# Nanobody substitutions against a thioredoxin-like fold domain-containing protein

The target was a thioredoxin-like fold domain-containing protein, possibly just one domain of it.

Target sequence: MKEAYIEVFSSPGCVGCPTVKKMLKELSEDIDGDITVEEVDITEDPTRAAEYGIMSVPAVVVNGIFKLAGVPSKQELKASIMEELEE

Starting nanobody sequence: EVQLVESGGGVVQPGRSLRLSCAASGFTFSDNYMHWVRQAPGKGLEWIGNIRVDGSTRYNPSLKSLVTISRDDSTNTLYLQMNSLRAEDTAIYYCARLPLIPDPGQDPNEIDLSWGKGTLVTVSS

Backbone model:
Amino acid sequence: MKEAYIEVFSSPGCVGCPTVKKMLKELSEDIDGDITVEEVDITEDPTRAAEYGIMSVPAVVVNGIFKLAGVPSKQELKASIMEELEE
Amino acid sequence: EVQLVESGGGVVQPGRSLRLSCAASGFTFSDNYMHWVRQAPGKGLEWIGNIRVDGSTRYNPSLKSLVTISRDDSTNTLYLQMNSLRAEDTAIYYCARLPLIPDPGQDPNEIDLSWGKGTLVTVSS
């Protein structure tokens, strides 16, 4: 069974980051599968963001693949997650 | 436009000390957390530590006894002091900027990260 491990990169002053975190919480309840979301505060350790090539936050990585930055629509975010569940 | 320029790298002998600088421009330096990160040849990135706007610091526990980060807001300069250098400290050293609020003229929903190009430190006898 496929699993999604999601990293959402954020910082304390990021106005759009809570929006993306909320979308991920809602999607984790709606999508059939094992969804885990880790919040990564780039001000505490920016190296994870740098290794993915992330140049801004919010940013979303699914199963180690950088999918998007900025605040997407909920539909765009769901599609990005589903792509990694289906491989 | 944001610029971060590291300097002070070079070849040093084991046991010596070295101070790196990061010259910052294009933003209000005193309002930003600043970080040091390094990458040894053939290895991933290793976080060294940060310094916050109030001057408080946090360090990678494995490096805490070897390094000190400081800032001079009057000259817009970030510093990394490294002591008792060892061969495994050979790396490219980068500074990074993480703003607390979006830059002027940017989408207020996101925060852009900024990285320097790095300065090479080689510890060799």
């Amino acid at each position: 069974m496929k699993e999604a491990y999601i990293e959402v990169f954020s910082s304390p002053g990021c106005v759009g980051c809570p929006t993306v975190k909320k979308m991920l919480k809602e999607l984790s309840e709606d999508i059939d599968g094992d969804i885990t979301v880790e919040e990564v505060d780039i001000t505490e350790d920016p190296t994870r963001a740098a290794e993915y090539g992330i140049m801004s936050v919010p940013a979303v990585v699914v199963n180690g693949i950088f999918k998007l930055a900025g605040v997407p629509s909920k539909q765009e975010l769901k599609a990005s997650i589903m792509e990694e569940l289906e491989e | 436009e944001v610029q971060l320029v590291e300097s002070g790298g070079g070849v040093v002998q084991p046991g010596r000390s070295l101070r790196l600088s990061c010259a910052a421009s294009g933003f209000t330096f005193s309002d930003n957390y600043m970080h040091w990160v390094r990458q040894a040849p053939g290895k991933g990135l290793e976080w060294i530590g940060n310094i916050r706007v109030d001057g408080s610091t946090r360090y990678n526990p494995s490096l805490k006894s070897l390094v000190t980060i400081s800032r001079d807001d009057s000259t817009n300069t970030l510093y990394l002091q490294m002591n008792s250098l060892r061969a495994e400290d050979t790396a490219i050293y980068y500074c990074a900027r993480l703003p607390l609020i979006p830059d002027p003229g940017q989408d207020p929903n996101e925060i852009d990260l900024s990285w320097g190009k790095g300065t090479l430190v080689t510890v060799s006898s």

All structures and outcomes here were computed, not measured.

## Tyrosine in place of Asp112

The first variant put tyrosine in place of the binder's Asp112 (numbered sequentially along the chain), a CDR3 residue that only grazed target Met55 and Ser56. Predicted affinity rose, and this became the parent sequence.

Tyr112 rested against target Ser56, and binder Glu110 gained contact with target Gly70, although binder His35 stopped packing against target Thr43. The ring probably covered the target loop better than a short, charged side chain could.

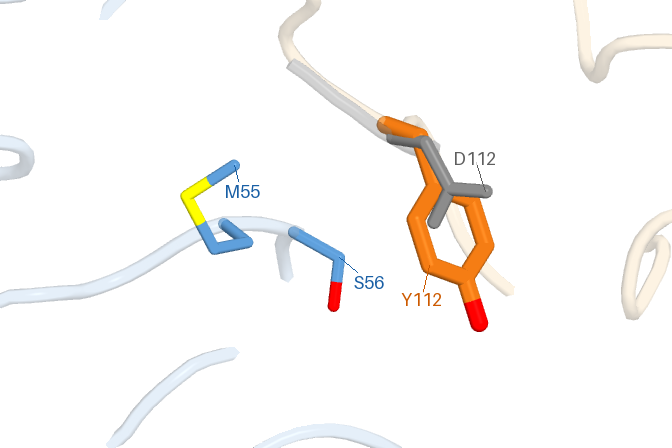
Tyrosine in place of Asp112 near target Met55 and Ser56, with the old side chain gray, the new one orange and target residues blue. Dashes in these pictures mark polar contacts in a single prediction; the discussion ignores those that don't recur across predictions.

## Tyrosine in place of Asn109, aspartate in place of Glu110

In CDR3, Asn109 shared a backbone hydrogen bond with target Gly16, while Glu110 hydrogen-bonded to target Ser56 and touched Gly70. The calculation disfavored this pair.

Tyr109 kept the backbone bond and added target Val15, but Asp110 lost the Ser56 bond and only skimmed the surface. Aspartate, one methylene shorter, may have lacked the reach, though its effect was not isolated.

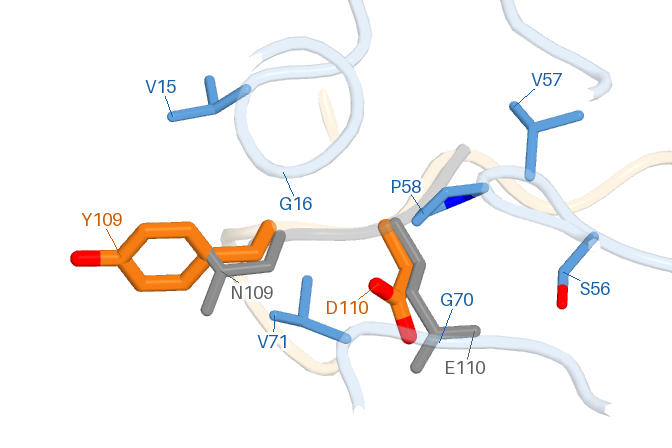
Tyrosine in place of Asn109 and aspartate in place of Glu110, near target Val15, Gly16, Ser56 and Gly70.

## Histidine in place of Arg58, glutamine in place of Leu113

Arg58 in CDR2 formed a salt bridge and a hydrogen bond with target Glu44. Leu113 in CDR3 leaned on target Ile42 and paired with the backbone of Met55. Predicted affinity fell sharply.

The binder could not be placed reliably, so the new contacts were unknown. Weakening a charge pair and putting a polar amide against a hydrophobic patch were both plausible costs.

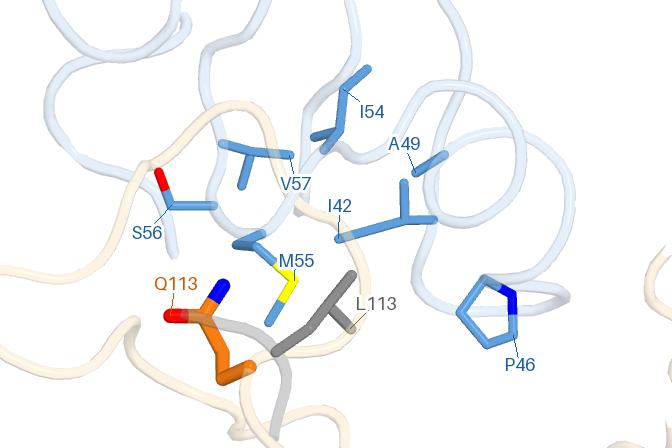
Glutamine in place of Leu113, overlaid on the parent's pose near target Ile42, Ile54 and Met55.

## Methionine in place of Leu113

This variant changed only Leu113, the binder's contact with target Ile42 and the Met55 backbone. Predicted affinity was essentially unchanged.

Met113 preserved both interactions and also packed against target Ile54 and Met55. A flexible hydrophobic chain apparently fitted here, but touching more residues brought no computed advantage.

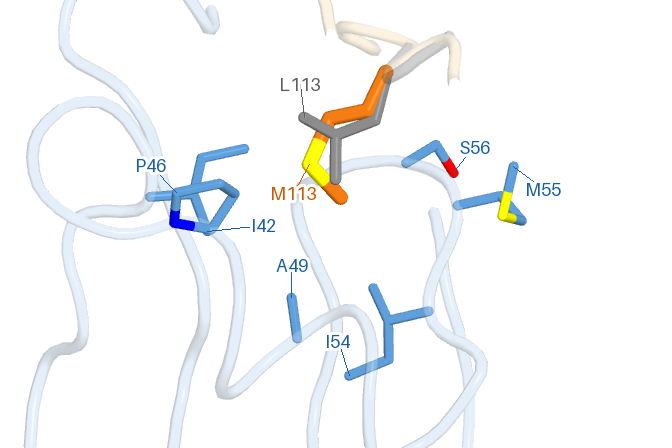
Methionine in place of Leu113, beside target Ile42, Ile54 and Met55.

## Valine in place of Ile111, isoleucine in place of Leu113

Ile111 in CDR3 nestled against target Gly13, Cys14 and Val57, with a backbone hydrogen bond to Val57. Binder Leu113 lay on target Ile42. The pair was computed to be roughly neutral.

Val111 packed against Cys14 alone, Ile113 still reached Ile42, and both backbone bonds survived. Keeping both positions aliphatic may have been enough.

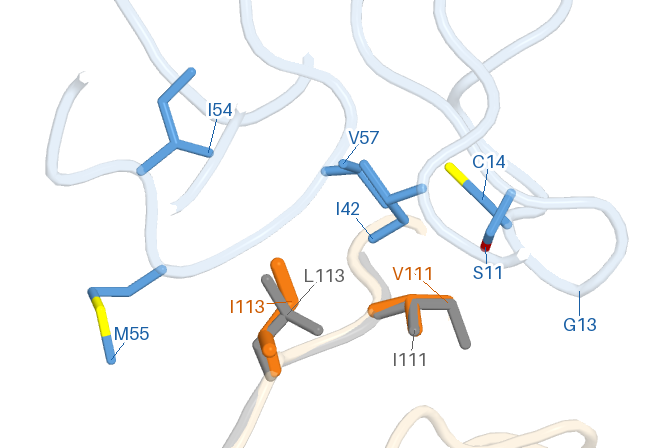
Valine in place of Ile111 and isoleucine in place of Leu113, near target Cys14, Ile42 and Val57.

## Arginine in place of Glu110, phenylalanine in place of Tyr112

Both original CDR3 residues engaged target Ser56, Glu110 by a hydrogen bond and Tyr112 by packing. These substitutions were expected to reduce affinity greatly.

No trustworthy model of the complex emerged. Reversing a charge was chemically more drastic than removing a hydroxyl, but this variant could not separate the two.

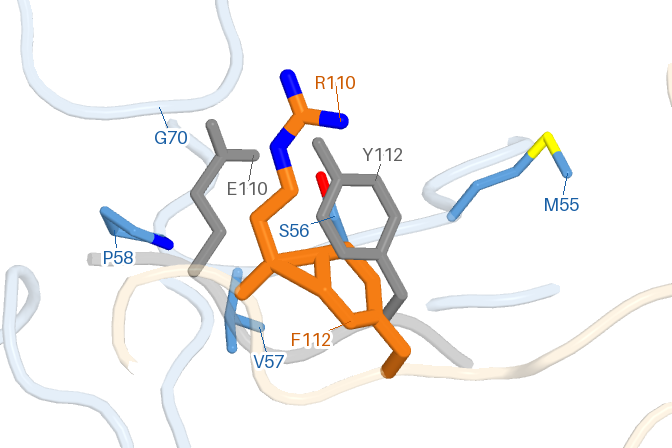
Arginine in place of Glu110 and phenylalanine in place of Tyr112, with target Ser56 and Gly70.

## Threonine in place of Ile111, isoleucine in place of Leu113

In the parent sequence, Ile111 covered target Gly13, Cys14 and Val57, and Leu113 met target Ile42. The combination was computed to be unfavorable.

Thr111 retained only Val57, while Ile113 packed against Ile42 and Met55. This differed from the neutral valine variant only at position 111. Since threonine and valine are similar in size, the polar hydroxyl was the likely problem.

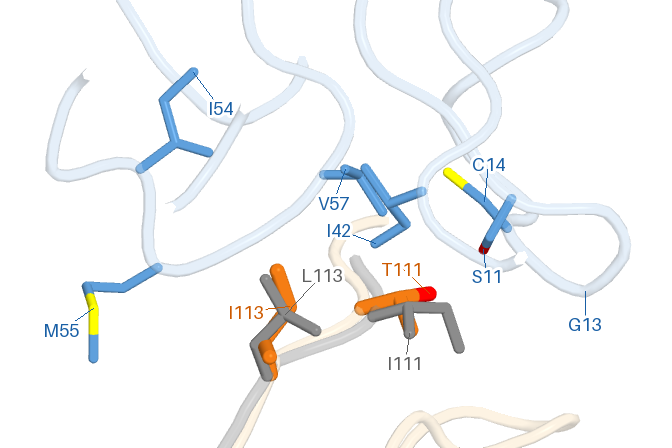
Threonine in place of Ile111 and isoleucine in place of Leu113, near target Gly13, Cys14, Ile42 and Val57.

## Phenylalanine in place of Asn50, aspartate in place of Pro108

Asn50 in CDR2 lightly brushed target Thr43 and Glu44, as Pro108 in CDR3 did target Val15. The calculation strongly disfavored this variant.

Asp108 gained packing and a backbone bond with Val15, but Phe50 found no lasting partner. Binder Tyr33 and Leu98 lost Thr43, although other contacts formed nearby. The bulky ring may have disturbed that patch, but neither substitution was tested alone.

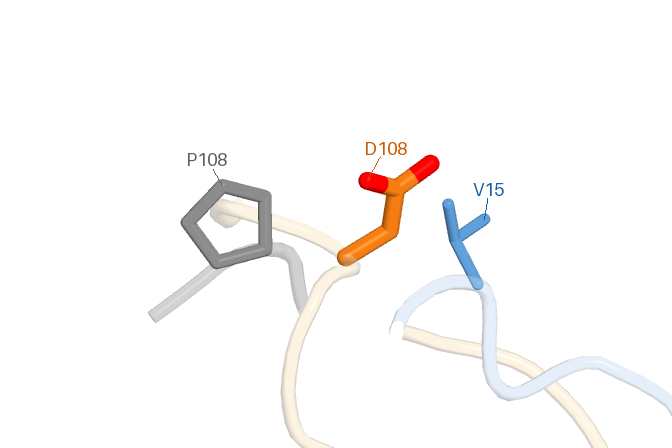
Aspartate in place of Pro108, next to target Val15.

## Proline in place of His35, asparagine in place of Ile111

His35 in CDR1 sat against target Pro46, and Ile111 against target Gly13, Cys14 and Val57. With both replaced, predicted affinity fell.

Pro35 still met Pro46, while Asn111 kept its backbone bond but packed only against Cys14. Binder Asn109 lost its bond to target Gly16, and binder Leu113 lost target Ile42. Either polarity at 111 or backbone strain from proline could have loosened the interface.

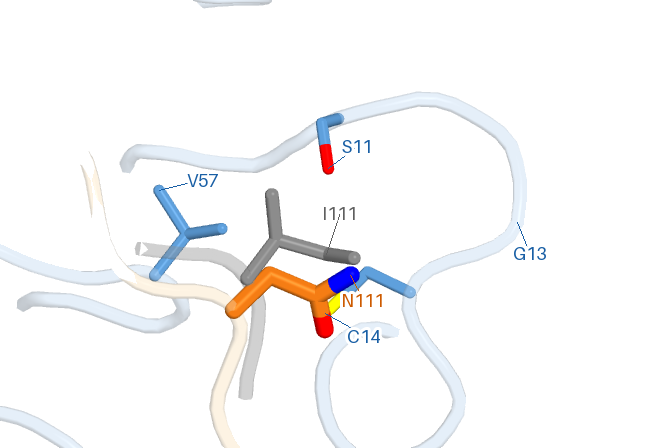
Asparagine in place of Ile111, among target Ser11, Gly13, Cys14 and Val57.

## Leucine in place of Tyr112, phenylalanine in place of Leu113

The original CDR3 neighbors touched target Ser56 and Ile42, respectively. Changing them together was expected to reduce affinity.

Leu112 stayed on Ser56. Phe113 spread over target Ala49 and Ile54 through Val57, but left Ile42. That broader footprint may have been a poorer fit, or the ring at 112 may have been missed.

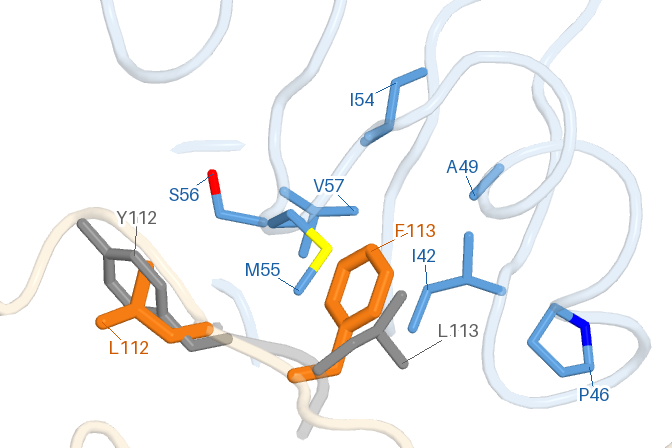
Leucine in place of Tyr112 and phenylalanine in place of Leu113, near target Ile42, Ala49, Met55 and Ser56.

## Tryptophan in place of Leu98

Leu98, near the start of CDR3, contacted target Ile42 and Thr43. The substitution was computed to be unfavorable.

Trp98 kept Ile42 but traded Thr43 for target Pro46. The indole was probably too large to sit as leucine had.

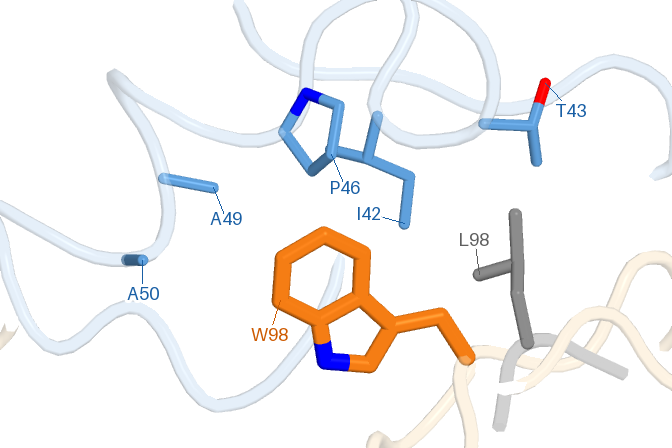
Tryptophan in place of Leu98, beside target Ile42, Thr43 and Pro46.

## Asparagine in place of Tyr33, arginine in place of His35

In CDR1, Tyr33 lay against target Thr43 and His35 against target Pro46. Predicted affinity fell steeply.

The binding geometry was too uncertain to read contacts from. Removing an aromatic surface, crowding a long cation into the interface, or both might have been responsible.

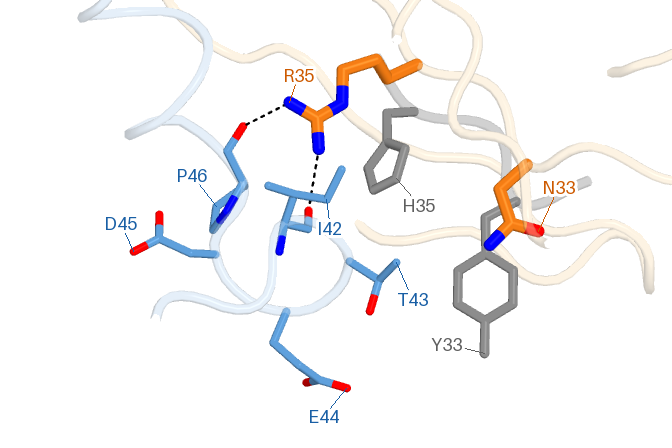
Asparagine in place of Tyr33 and arginine in place of His35, with target Ile42 through Pro46.

## Lysine in place of Glu110, histidine in place of Ile111

Binder Glu110 engaged target Ser56 and Gly70, while its neighbor Ile111 bridged target Gly13, Cys14 and Val57. This pair was heavily disfavored by the calculation.

There was no dependable bound structure to inspect. Still, the result echoed earlier variants containing a positive charge at 110 or a polar residue at 111, so either could have contributed.

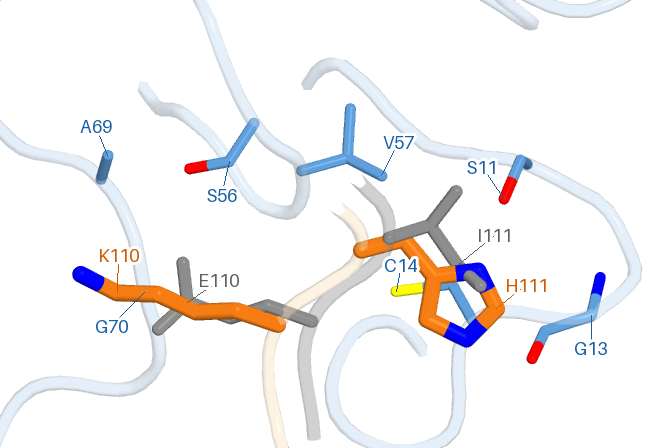
Lysine in place of Glu110 and histidine in place of Ile111, with target Cys14, Ser56, Val57 and Gly70.

## Leucine in place of Ile111, phenylalanine in place of Tyr112

Ile111 packed against target Gly13, Cys14 and Val57, and Tyr112 against target Ser56. Predicted affinity held about level.

Leu111 retained Gly13, Cys14 and the Val57 backbone bond, and Phe112 remained on Ser56. The tyrosine hydroxyl therefore seemed dispensable, making Arg110 the likelier cause of the earlier loss in the variant that also carried Phe112.

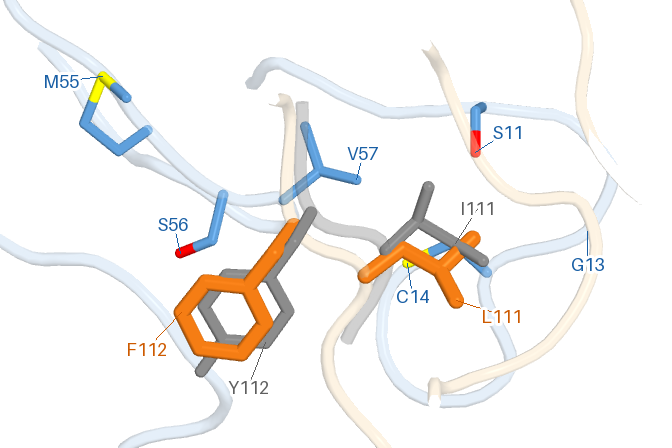
Leucine in place of Ile111 and phenylalanine in place of Tyr112, near target Gly13, Cys14 and Ser56.

## Isoleucine in place of both Leu98 and Leu113

These two CDR3 leucines converged on target Ile42, with Leu98 also touching Thr43. The substitutions were expected to enhance affinity greatly, and the variant became the parent sequence.

Ile98 kept both contacts, Ile113 added packing against target Met55, and binder His35 regained target Thr43. Beta-branched side chains may have fitted more snugly around Ile42. Ile113 had brought no net gain in earlier pairings, but Ile98 was never tested alone, so the credit belonged to the pair.

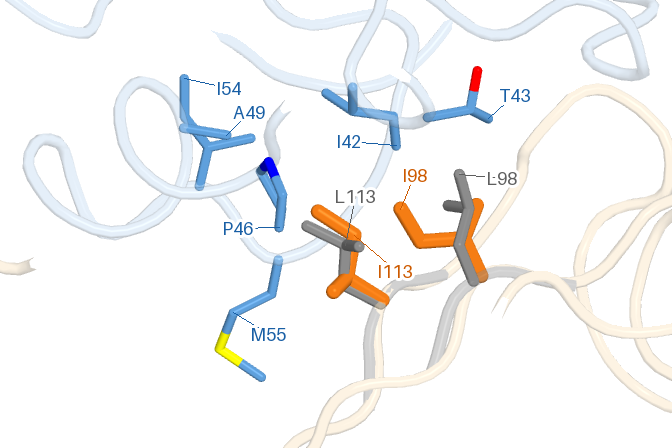
Isoleucine in place of Leu98 and Leu113, around target Ile42, Thr43 and Met55.

## Asparagine in place of Thr28, lysine in place of Arg58

Thr28 in CDR1 had no persistent contact with the target, whereas Arg58 held target Glu44 by both side chain and backbone. The calculation showed no real preference.

Asn28 stayed out of the interface. Lys58 lost the hydrogen bond to the backbone but kept the salt bridge, suggesting that either cation could serve.

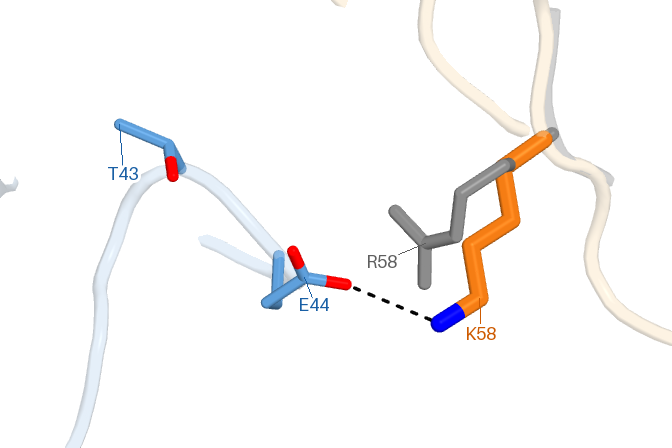
Lysine in place of Arg58, near target Thr43 and Glu44.

## Serine in place of Asn32, alanine in place of Leu100

Asn32 in CDR1 did not consistently reach the target, and Leu100 in CDR3 only just met target Gly13. Predicted affinity rose, and both substitutions entered the parent sequence.

Ser32 and Ala100 were just as peripheral, so the contacts did not explain the gain. Smaller side chains might have helped the loops settle.

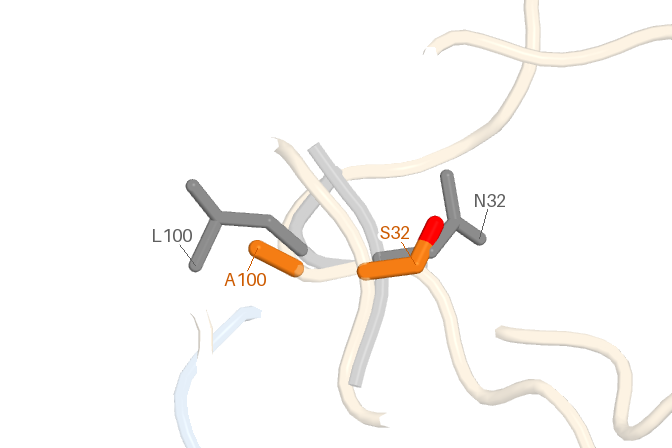
Serine in place of Asn32 and alanine in place of Leu100, with no target residue close enough to draw.

## Phenylalanine in place of Asn109

Binder Asn109 touched target Gly16 and Val71 and shared a backbone hydrogen bond with Gly16. Predicted affinity hardly moved.

Phe109 exchanged Val71 for target Val15 and kept the bond. This position seemed to work mainly through its backbone, which also pointed to Asp110, more than Tyr109, as the cost in that earlier pair.

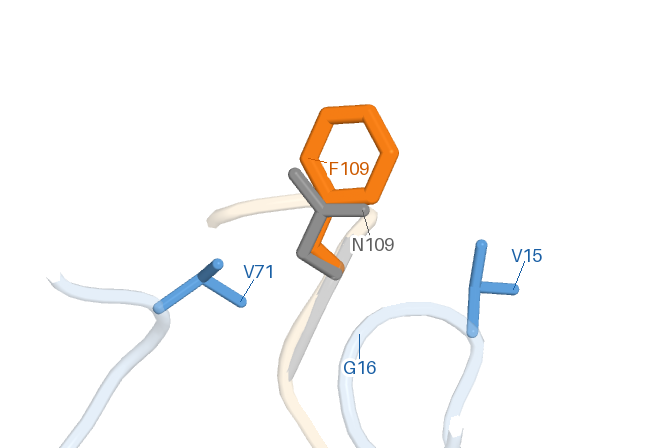
Phenylalanine in place of Asn109, near target Val15, Gly16 and Val71.

## The final design and what the predictions favor

The best design carried Ser32, Ile98, Ala100, Tyr112 and Ile113. Its interface was modelled with confidence, and its predicted affinity was far above that of the start.

Final sequence: EVQLVESGGGVVQPGRSLRLSCAASGFTFSDSYMHWVRQAPGKGLEWIGNIRVDGSTRYNPSLKSLVTISRDDSTNTLYLQMNSLRAEDTAIYYCARIPAIPDPGQDPNEIYISWGKGTLVTVSS

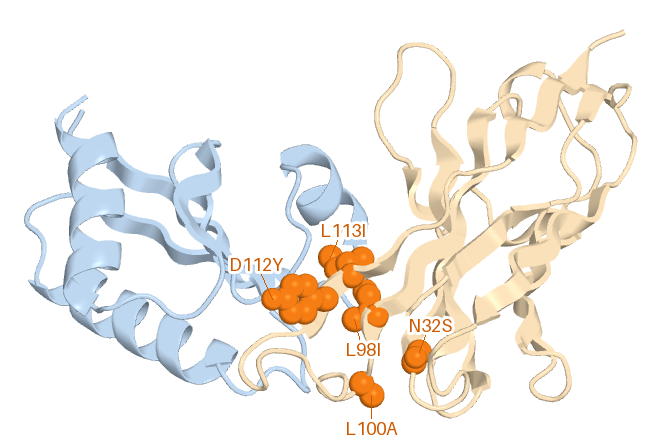
The final complex, with the target pale blue, the binder pale orange and side chains that differ from the start as orange spheres.

The predictions favor a CDR3 whose backbone at 109, 111 and 113 hydrogen-bonds to target Gly16, Val57 and Met55, respectively. They favor medium-sized aliphatic side chains at the core: isoleucines together at 98 and 113 around target Ile42, and isoleucine, leucine or valine at 111 against target Cys14. Beside target Ser56, they favor glutamate at 110 and an aromatic ring at 112. Small residues at 32 and 100 were favored as a pair, for unclear reasons.

Elsewhere, the favored designs kept Tyr33, His35 and Asn50 near target Thr43 and Pro46, and a cation at 58 facing target Glu44. Binder framework residues Val37, Leu45, Trp47 and Trp115 covered the target from Asp45 to Glu51, but were never varied.

The calculations argue against polar residues at 111 and tryptophan at 98. With less certainty, because the substitutions came in pairs, they also discourage a shorter or positive side chain at 110, glutamine or phenylalanine at 113, and drastic changes at 33, 35 or 50.